# Reviewing antibody swaps against a RelE/ParE family toxin

Target, a type II toxin-antitoxin RelE/ParE family toxin from Polynucleobacter: MISKKLILLDFANRDADKIIKDTVCDYGLAASLKLIDELEKSLRRIGRYPKLGSLRIGQEISFDNLRSYALKKAPYIIFYLEHEEYIGVIRILHQKQDIPFWLENLG

Starting antibody Fv, heavy and light chains: VH: QVQLVQSGAEVKKPGASVKVSCETSGYTFTSYLISWVRQAPGHGLEWMGWIKPSSGYTNYAQKLQGRVTMTTDTSTSTAYMELRSLRSDDTAVYYCARAQDGDLALAYWGQGTLVTVSS VL: DIQMTQSPSSVSASVGDRVTITCRASQGIKSDLAWFQHKPGKAPKLLIYAASSLQSGVPSRFSGSGSGTDFTLTISSLQPEDFATYYCQQYWSPSFTFGQGTRLEIK

The predicted pose of the binder on its target:
Amino acid sequence: MISKKLILLDFANRDADKIIKDTVCDYGLAASLKLIDELEKSLRRIGRYPKLGSLRIGQEISFDNLRSYALKKAPYIIFYLEHEEYIGVIRILHQKQDIPFWLENLG
Amino acid sequence: QVQLVQSGAEVKKPGASVKVSCETSGYTFTSYLISWVRQAPGHGLEWMGWIKPSSGYTNYAQKLQGRVTMTTDTSTSTAYMELRSLRSDDTAVYYCARAQDGDLALAYWGQGTLVTVSS
Amino acid sequence: DIQMTQSPSSVSASVGDRVTITCRASQGIKSDLAWFQHKPGKAPKLLIYAASSLQSGVPSRFSGSGSGTDFTLTISSLQPEDFATYYCQQYWSPSFTFGQGTRLEIK
């Protein structure tokens, strides 16, 4: 199986940094390292199986081809677009955030 | 049996660099944090940093930021610590240590590597 | 960085004595604290992890207590092999820090 190259775009990188910092602050290093492991595992899986993510949220907000992948062991959702040569991760949001609002602020 | 075996003692001049190796066995290398700890003569234990072998993610002691680099080679299950721009007060015994199962406490230690920095 | 302050700096005691060493963190670390024994020429030995959990192979005369900022290592009846330097270390934050050490000497 060929993994497609996966790139975290600017907002997704900022999301990940904030999530990691907040987790350290609230729950300590051990919790943040487990979260990093889960995130990395999920990103590798998306790279290997780009169509695994659901189209449901994208259809609900009229965002063409937007896929979402919920982390297995944390309350976060990875939002991404599959392109011909790569996968672009555009946001990583908490499942309880206002997802339509935060997806409207893409550059 | 978990083992951490370090490279041998080194003698360096001020301004040089040193790279200490820590070859691990008896466990899945990528599953545990590796820390580096040193002790200068007459001083206490000083944590230098850790590396997460699965990702290469590191965190270094603020005092050593810019002078230390920690790396791993997963094909040989080996961790490395490089300290640059050595000074006489870097003379110490350097240890690698692996985190505990289910905890980050430093449960398993290498035998130590003496690094002496003198003119 | 979280500073760890040990007290006392040194203790003189006799075989059979009860010894208590304290460790204070400059901010809350919940229970992410370890105690180490260190003897000259040997690698440090983990005694206690998670503030109160006894490491495998460590004699039951060693015990740890505390949470938050104040922690205690107790040796209930000193043995000749217990004369060493003892260190606490926090691992709540990304930068682990050791206390300055407590030297336990024979009276």

The site is a mostly helical stretch of the target, with a loop at Gly28. Target Leu29 sits among heavy Trp50, heavy Leu104 and CDR-L3, while CDR-H2 meets target Leu33, Ile36 and Asp37. Light Trp92 lies against target Asp26, Tyr27 and Gly28 and forms a backbone-to-backbone hydrogen bond with Leu29. Numbering is sequential along each chain.

All structures and outcomes here are computed predictions, with nothing measured. Each candidate is built on, and compared with, the best design so far, called the parent sequence.

## The CDR-L3 and CDR-H2 flanks

The first candidate has phenylalanine in place of light Pro94, which rests on target Val24 and Leu29. With this swap installed, the binder is predicted to be about equivalent to the parent sequence, which stays. The ring keeps those contacts and reaches target Ile20 and Lys21, so a wider footprint alone does not ensure a gain.

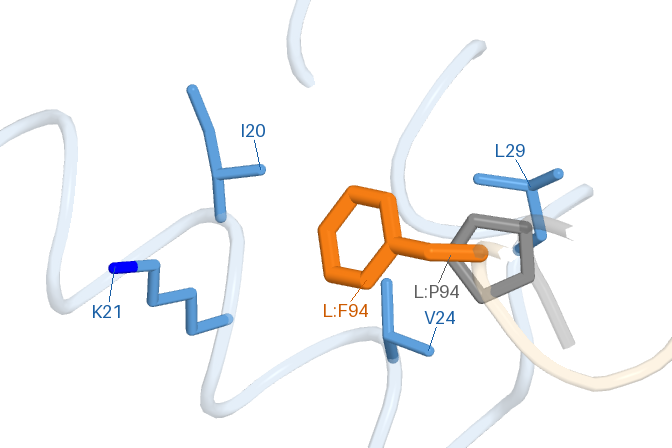
Phenylalanine in place of light Pro94, near target Ile20, Lys21, Val24 and Leu29, with the old side chain gray, the new one orange and target residues blue. Each close-up shows one of several predicted models, with close polar atoms joined by dashes; the discussion ignores those that don't recur across predictions.

Next come histidine in place of heavy Lys52 and isoleucine in place of light Ser93. The lysine lies against target Leu33 and forms a salt bridge with Asp37, while the serine grazes Leu29. Predicted affinity falls sharply, and the model cannot place the antibody reliably. Histidine, shorter and mostly neutral, is unlikely to sustain the salt bridge, though either swap could be responsible.

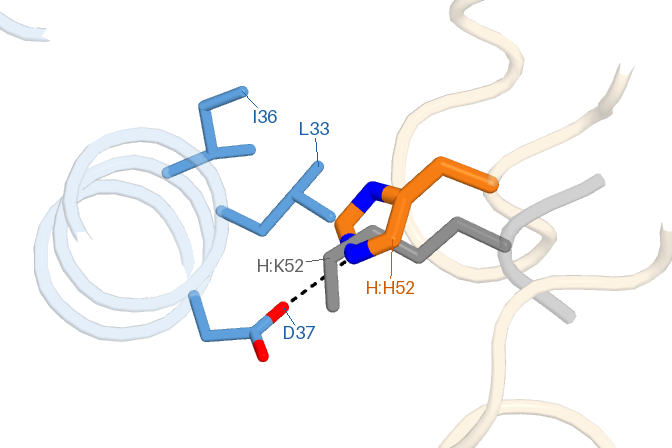
Histidine in place of heavy Lys52, with target Leu33, Ile36 and Asp37.

Asparagine then goes in place of heavy Ser55, which only brushes target Glu40. Carrying it, the binder is predicted to be stronger, and it becomes the parent sequence. Asn55 forms a hydrogen bond with Glu40, probably because its amide reaches farther toward the carboxylate than a serine hydroxyl can. The gain comes even though heavy Lys52 stops packing against target Leu33.

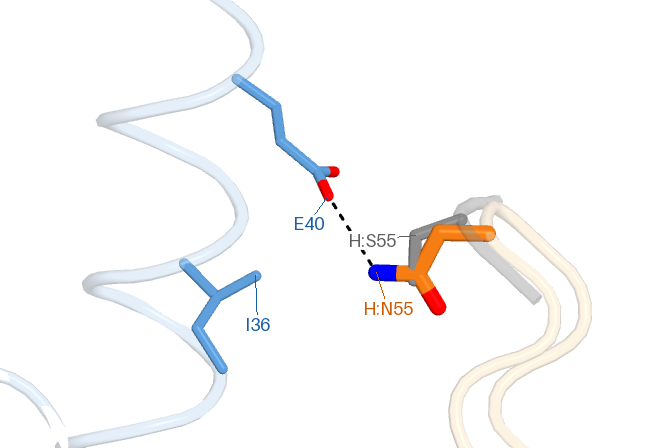
Asparagine in place of heavy Ser55, with target Ile36 and Glu40.

## Around target Leu29 and Leu33

One candidate puts valine in place of both heavy Leu33, which packs against the target's own Leu33, and light Tyr91, which skims target Leu29. Against the parent sequence, the pair is predicted to leave a much poorer binder. Light Val91 stays marginal, and heavy Val33 now hardly reaches its partner. Shortening the leucine plausibly loosens the hydrophobic fit, although removing the tyrosine ring may also cost something.

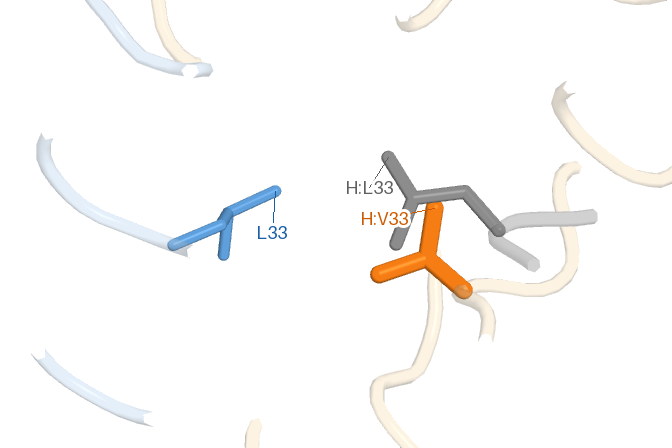
Valine in place of heavy Leu33, with target Leu33.

Another combines proline in place of heavy Ser54, in slight contact with target Asp37, and phenylalanine in place of heavy Leu104, which nestles against target Leu29, Ala30 and Leu33. With these installed, the binder is expected to be far inferior, and no dependable binding arrangement emerges. The ring may fit poorly in the leucine's space, or proline may distort CDR-H2.

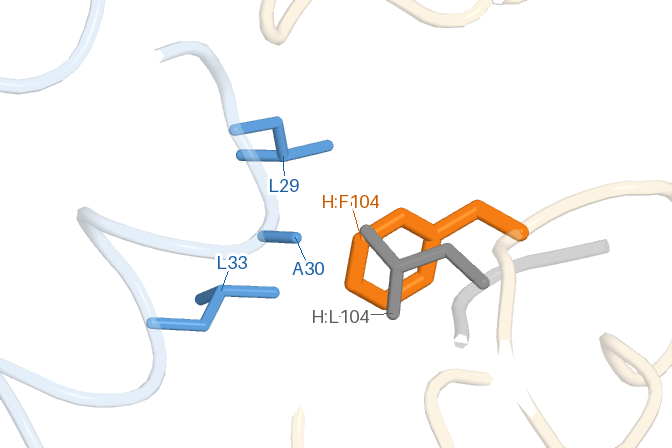
Phenylalanine in place of heavy Leu104, with target Leu29, Ala30 and Leu33.

Valine in place of heavy Leu104 is paired with threonine in place of light Pro94, altering the contacts with target Leu29, Ala30 and Leu33 on one side and Val24 and Leu29 on the other. Modelled affinity drops steeply. Both new residues only skim those partners, which suggests that the hydrophobic patch is left poorly covered. Heavy Lys52 regains its packing on target Leu33, but this does not compensate.

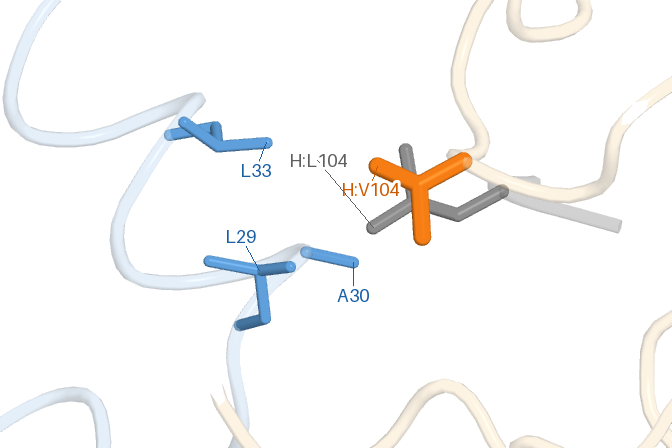
Valine in place of heavy Leu104, with target Leu29, Ala30 and Leu33.

A single swap follows, phenylalanine in place of light Ser93, the residue grazing target Leu29. Carrying it, the binder is predicted to be far weaker than the parent sequence, and its position on the target becomes uncertain. Serine's faint contact evidently does not imply spare room. A bulky ring may crowd the target or disturb the neighboring light Trp92 and its backbone hydrogen bond.

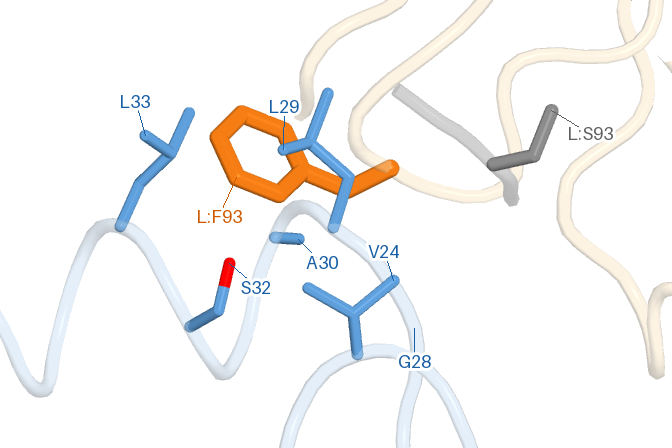
Phenylalanine in place of light Ser93, laid onto the earlier design's pose, with target Val24, Gly28, Leu29, Ala30, Ser32 and Leu33.

Phenylalanine in place of light Pro94 returns, now with tryptophan in place of light Phe96. Both old residues pack against target Leu29, and the proline also meets Val24. The combination is predicted to give a better binder and becomes the parent sequence. Phe94 again spans target Ile20, Lys21, Val24 and Leu29, while Trp96 stays on Leu29, perhaps enclosing it more fully. Phe94 alone was neutral in the starting design, but Trp96 is never tested alone, so the credit goes to the pair.

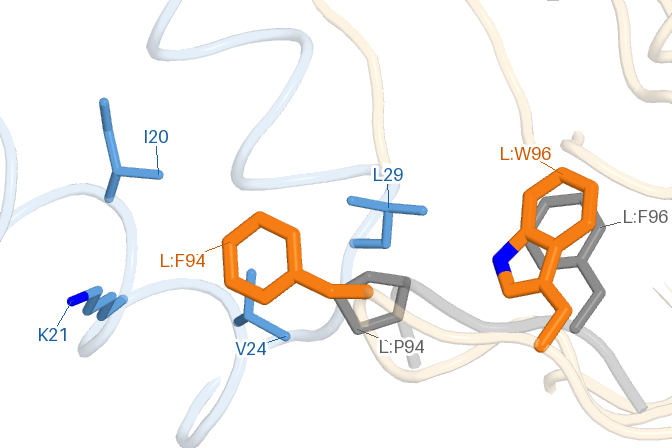
Phenylalanine in place of light Pro94 and tryptophan in place of light Phe96, with target Ile20, Lys21, Val24 and Leu29.

The next candidate has methionine in place of heavy Leu104, the partner of target Leu29, Ala30 and Leu33, and asparagine in place of light Ser93, which now brushes Val24 as well as Leu29. With both installed, the binder is expected to be greatly inferior. Met104 keeps Ala30 and Leu33 but no longer packs against Leu29. Asn93 remains peripheral, and light Phe94 loses target Lys21. An unbranched methionine may fill the space less well than leucine, or asparagine may shift CDR-L3.

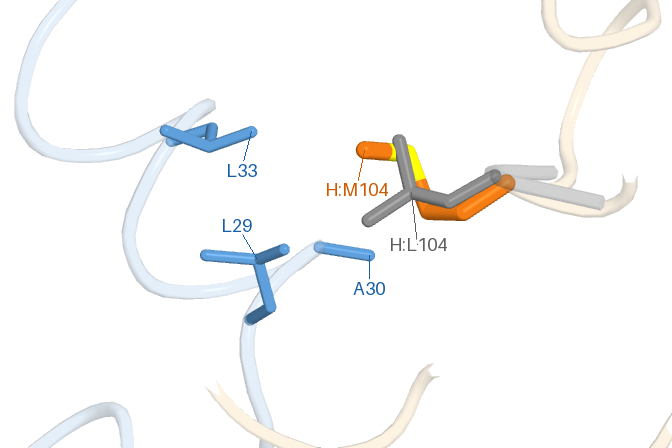
Methionine in place of heavy Leu104, with target Leu29, Ala30 and Leu33.

## The heavy-chain face

Valine in place of heavy Trp50, which lies against target Leu29, comes with phenylalanine in place of heavy Ser54, at the fringe of target Asp37. Computed affinity decreases greatly, and the complex has no trustworthy predicted arrangement. Losing the indole probably removes a wall around Leu29, while the added ring brings hydrophobic bulk toward charged surface. Their effects cannot be separated.

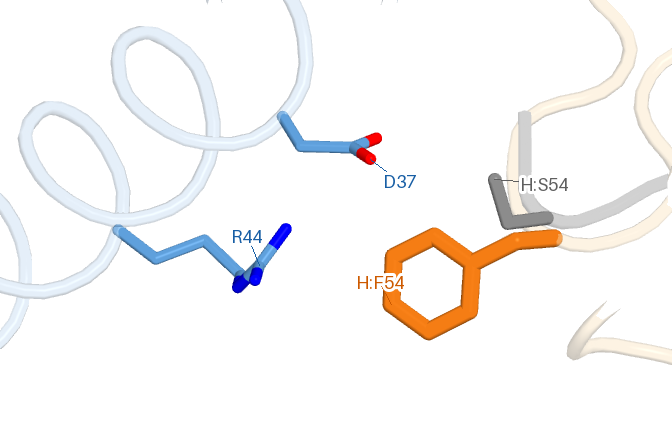
Phenylalanine in place of heavy Ser54, laid onto the earlier design's pose, with target Asp37 and Arg44.

Another candidate takes valine in place of heavy Tyr57, which rests on target Ile36, and arginine in place of heavy Leu104, against target Leu29, Ala30 and Leu33. Carrying these, the binder is predicted to be much weaker, and the model cannot settle where it sits. Burying a charge against nonpolar side chains is likely costly, and valine may fall short of Ile36.

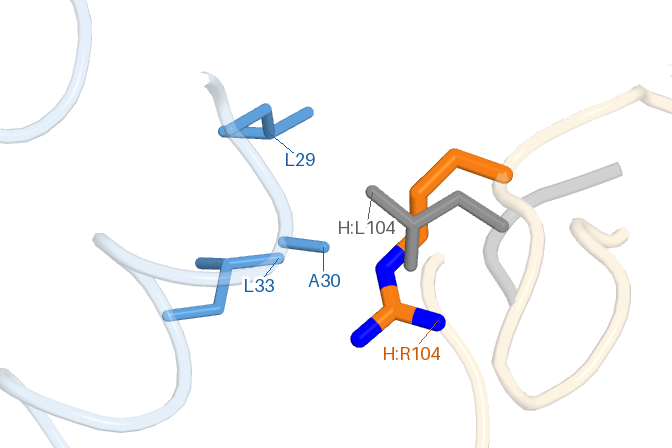
Arginine in place of heavy Leu104, with target Leu29, Ala30 and Leu33.

Phenylalanine in place of heavy Leu33 is then joined by leucine in place of heavy Lys52. The old residues provide packing against target Leu33 and the salt bridge to Asp37, respectively. Against the parent sequence, the predicted result is a far poorer binder with no reliable placement. Leucine cannot pair with the aspartate's charge, and the ring may be a poor fit at heavy position 33.

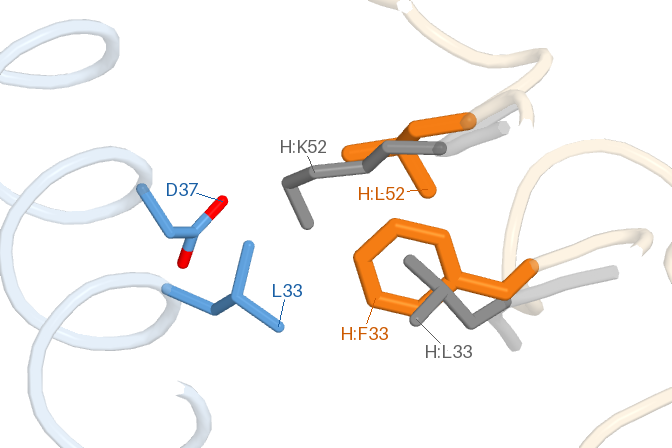
Phenylalanine in place of heavy Leu33 and leucine in place of heavy Lys52, with target Leu33 and Asp37.

## CDR-H3, CDR-L3 and CDR-H1

Glycine in place of heavy Ala99, which has no consistent target contact, accompanies histidine in place of light Tyr91, which skims target Leu29. With these installed, the binder is predicted to be superior, and it becomes the parent sequence. Gly99 also lacks a consistent contact and His91 remains marginal, so the contacts do not explain the gain. The smaller residues might let the loops settle differently, but neither swap is isolated.

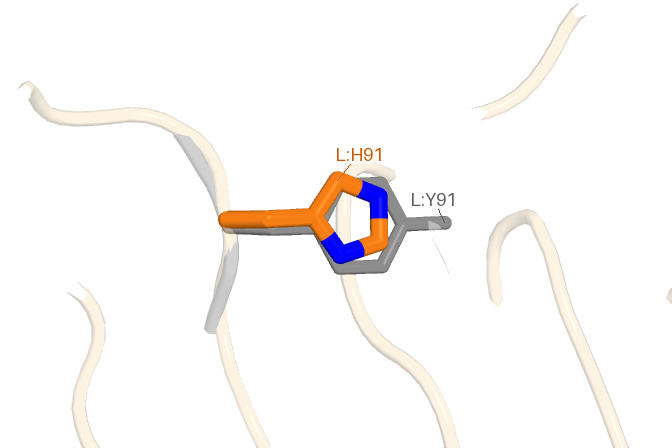
Histidine in place of light Tyr91, with no target residue close enough to be drawn.

Two earlier swaps now meet: valine in place of heavy Leu104, which covers target Leu29, Ala30 and Leu33, and asparagine in place of light Ser93, which grazes Val24 and Leu29. Predicted affinity falls far below that of the parent sequence. Val104 retains only a faint touch on Leu33, Asn93 stays peripheral, and light Trp92 loses target Asp26. A new hydrogen bond from heavy Ser54 to target Glu40 does not make up the difference. Valine again looks too short, though asparagine may share the blame.

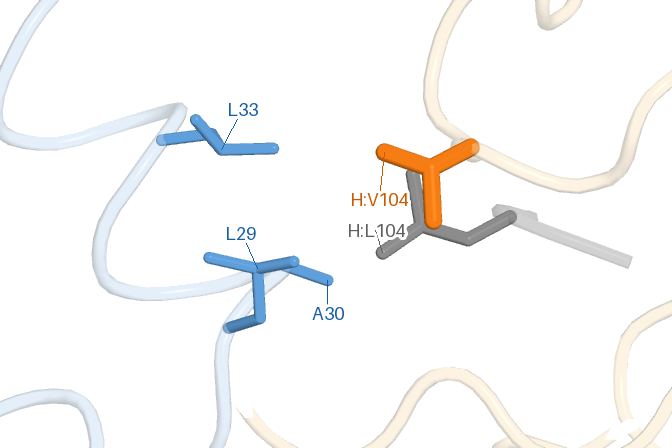
Valine in place of heavy Leu104, with target Leu29, Ala30 and Leu33.

Methionine goes alone in place of light Ser93, with its slight contacts to target Val24 and Leu29. Carrying it, the binder is predicted to be weaker than the parent sequence. Met93 does pack against Val24, so the added contact does not account for the result. Every replacement tried here is larger than serine, which suggests that extra bulk strains this part of CDR-L3.

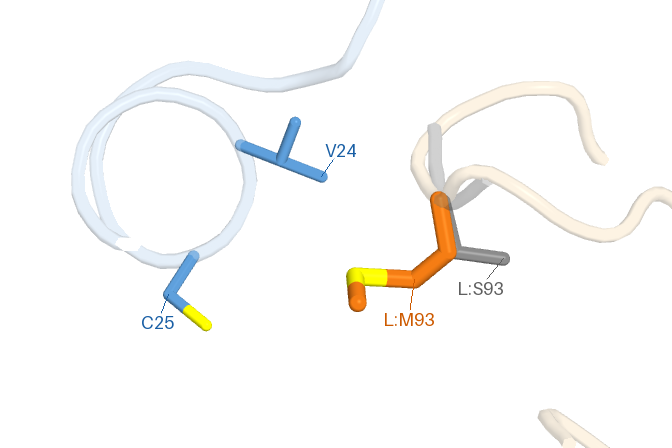
Methionine in place of light Ser93, with target Val24 and Cys25.

Phenylalanine in place of heavy Leu33, the residue packed against target Leu33, is also tried alone. Against the parent sequence, it is predicted to leave a much poorer binder. The ring makes no lasting contact with the target. Taken with the valine candidate, this suggests that the position needs leucine's shape and reach as well as its hydrophobicity.

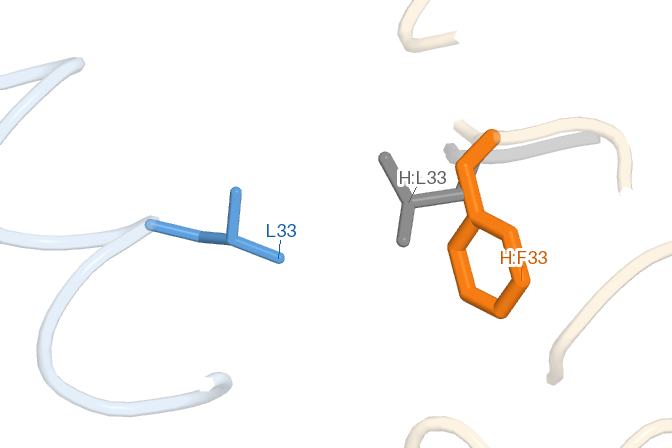
Phenylalanine in place of heavy Leu33, with target Leu33.

## The resulting complex

The best design overall: VH: QVQLVQSGAEVKKPGASVKVSCETSGYTFTSYLISWVRQAPGHGLEWMGWIKPSNGYTNYAQKLQGRVTMTTDTSTSTAYMELRSLRSDDTAVYYCARGQDGDLALAYWGQGTLVTVSS VL: DIQMTQSPSSVSASVGDRVTITCRASQGIKSDLAWFQHKPGKAPKLLIYAASSLQSGVPSRFSGSGSGTDFTLTISSLQPEDFATYYCQQHWSFSWTFGQGTRLEIK

It carries heavy Asn55 and Gly99 with light His91, Phe94 and Trp96. It is predicted to bind far better than the starting antibody, and its interface is modelled with confidence.

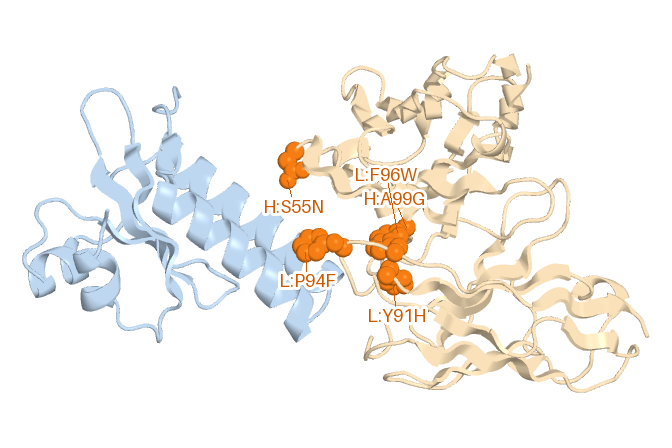
The whole final complex, with the target pale blue, the binder pale orange and the side chains that differ from the start as orange spheres.

## What this target wants

The predictions favor a closely fitted hydrophobic center around target Leu29, Ala30 and Leu33. Leucines suit heavy positions 33 and 104, although Leu104 is only ever replaced alongside another swap. Aromatic heavy Trp50 and light Phe94 and Trp96 surround target Leu29, with Phe94 extending to Ile20, Lys21 and Val24. Light Trp92, never varied, supplies packing at the Gly28 turn and the backbone hydrogen bond.

At the acidic edge, the predictions favor a positive side chain at heavy 52 for target Asp37 and an amide at heavy 55 for Glu40. They also favor heavy Gly99 with light His91, for reasons that remain unclear.

They disfavor enlarging light Ser93 or making heavy 33 aromatic. On the less direct evidence of paired swaps, they also argue against shortening either leucine, putting methionine, a ring or a charge at heavy 104, placing proline or phenylalanine at heavy 54, and giving up heavy Trp50, Lys52 or Tyr57.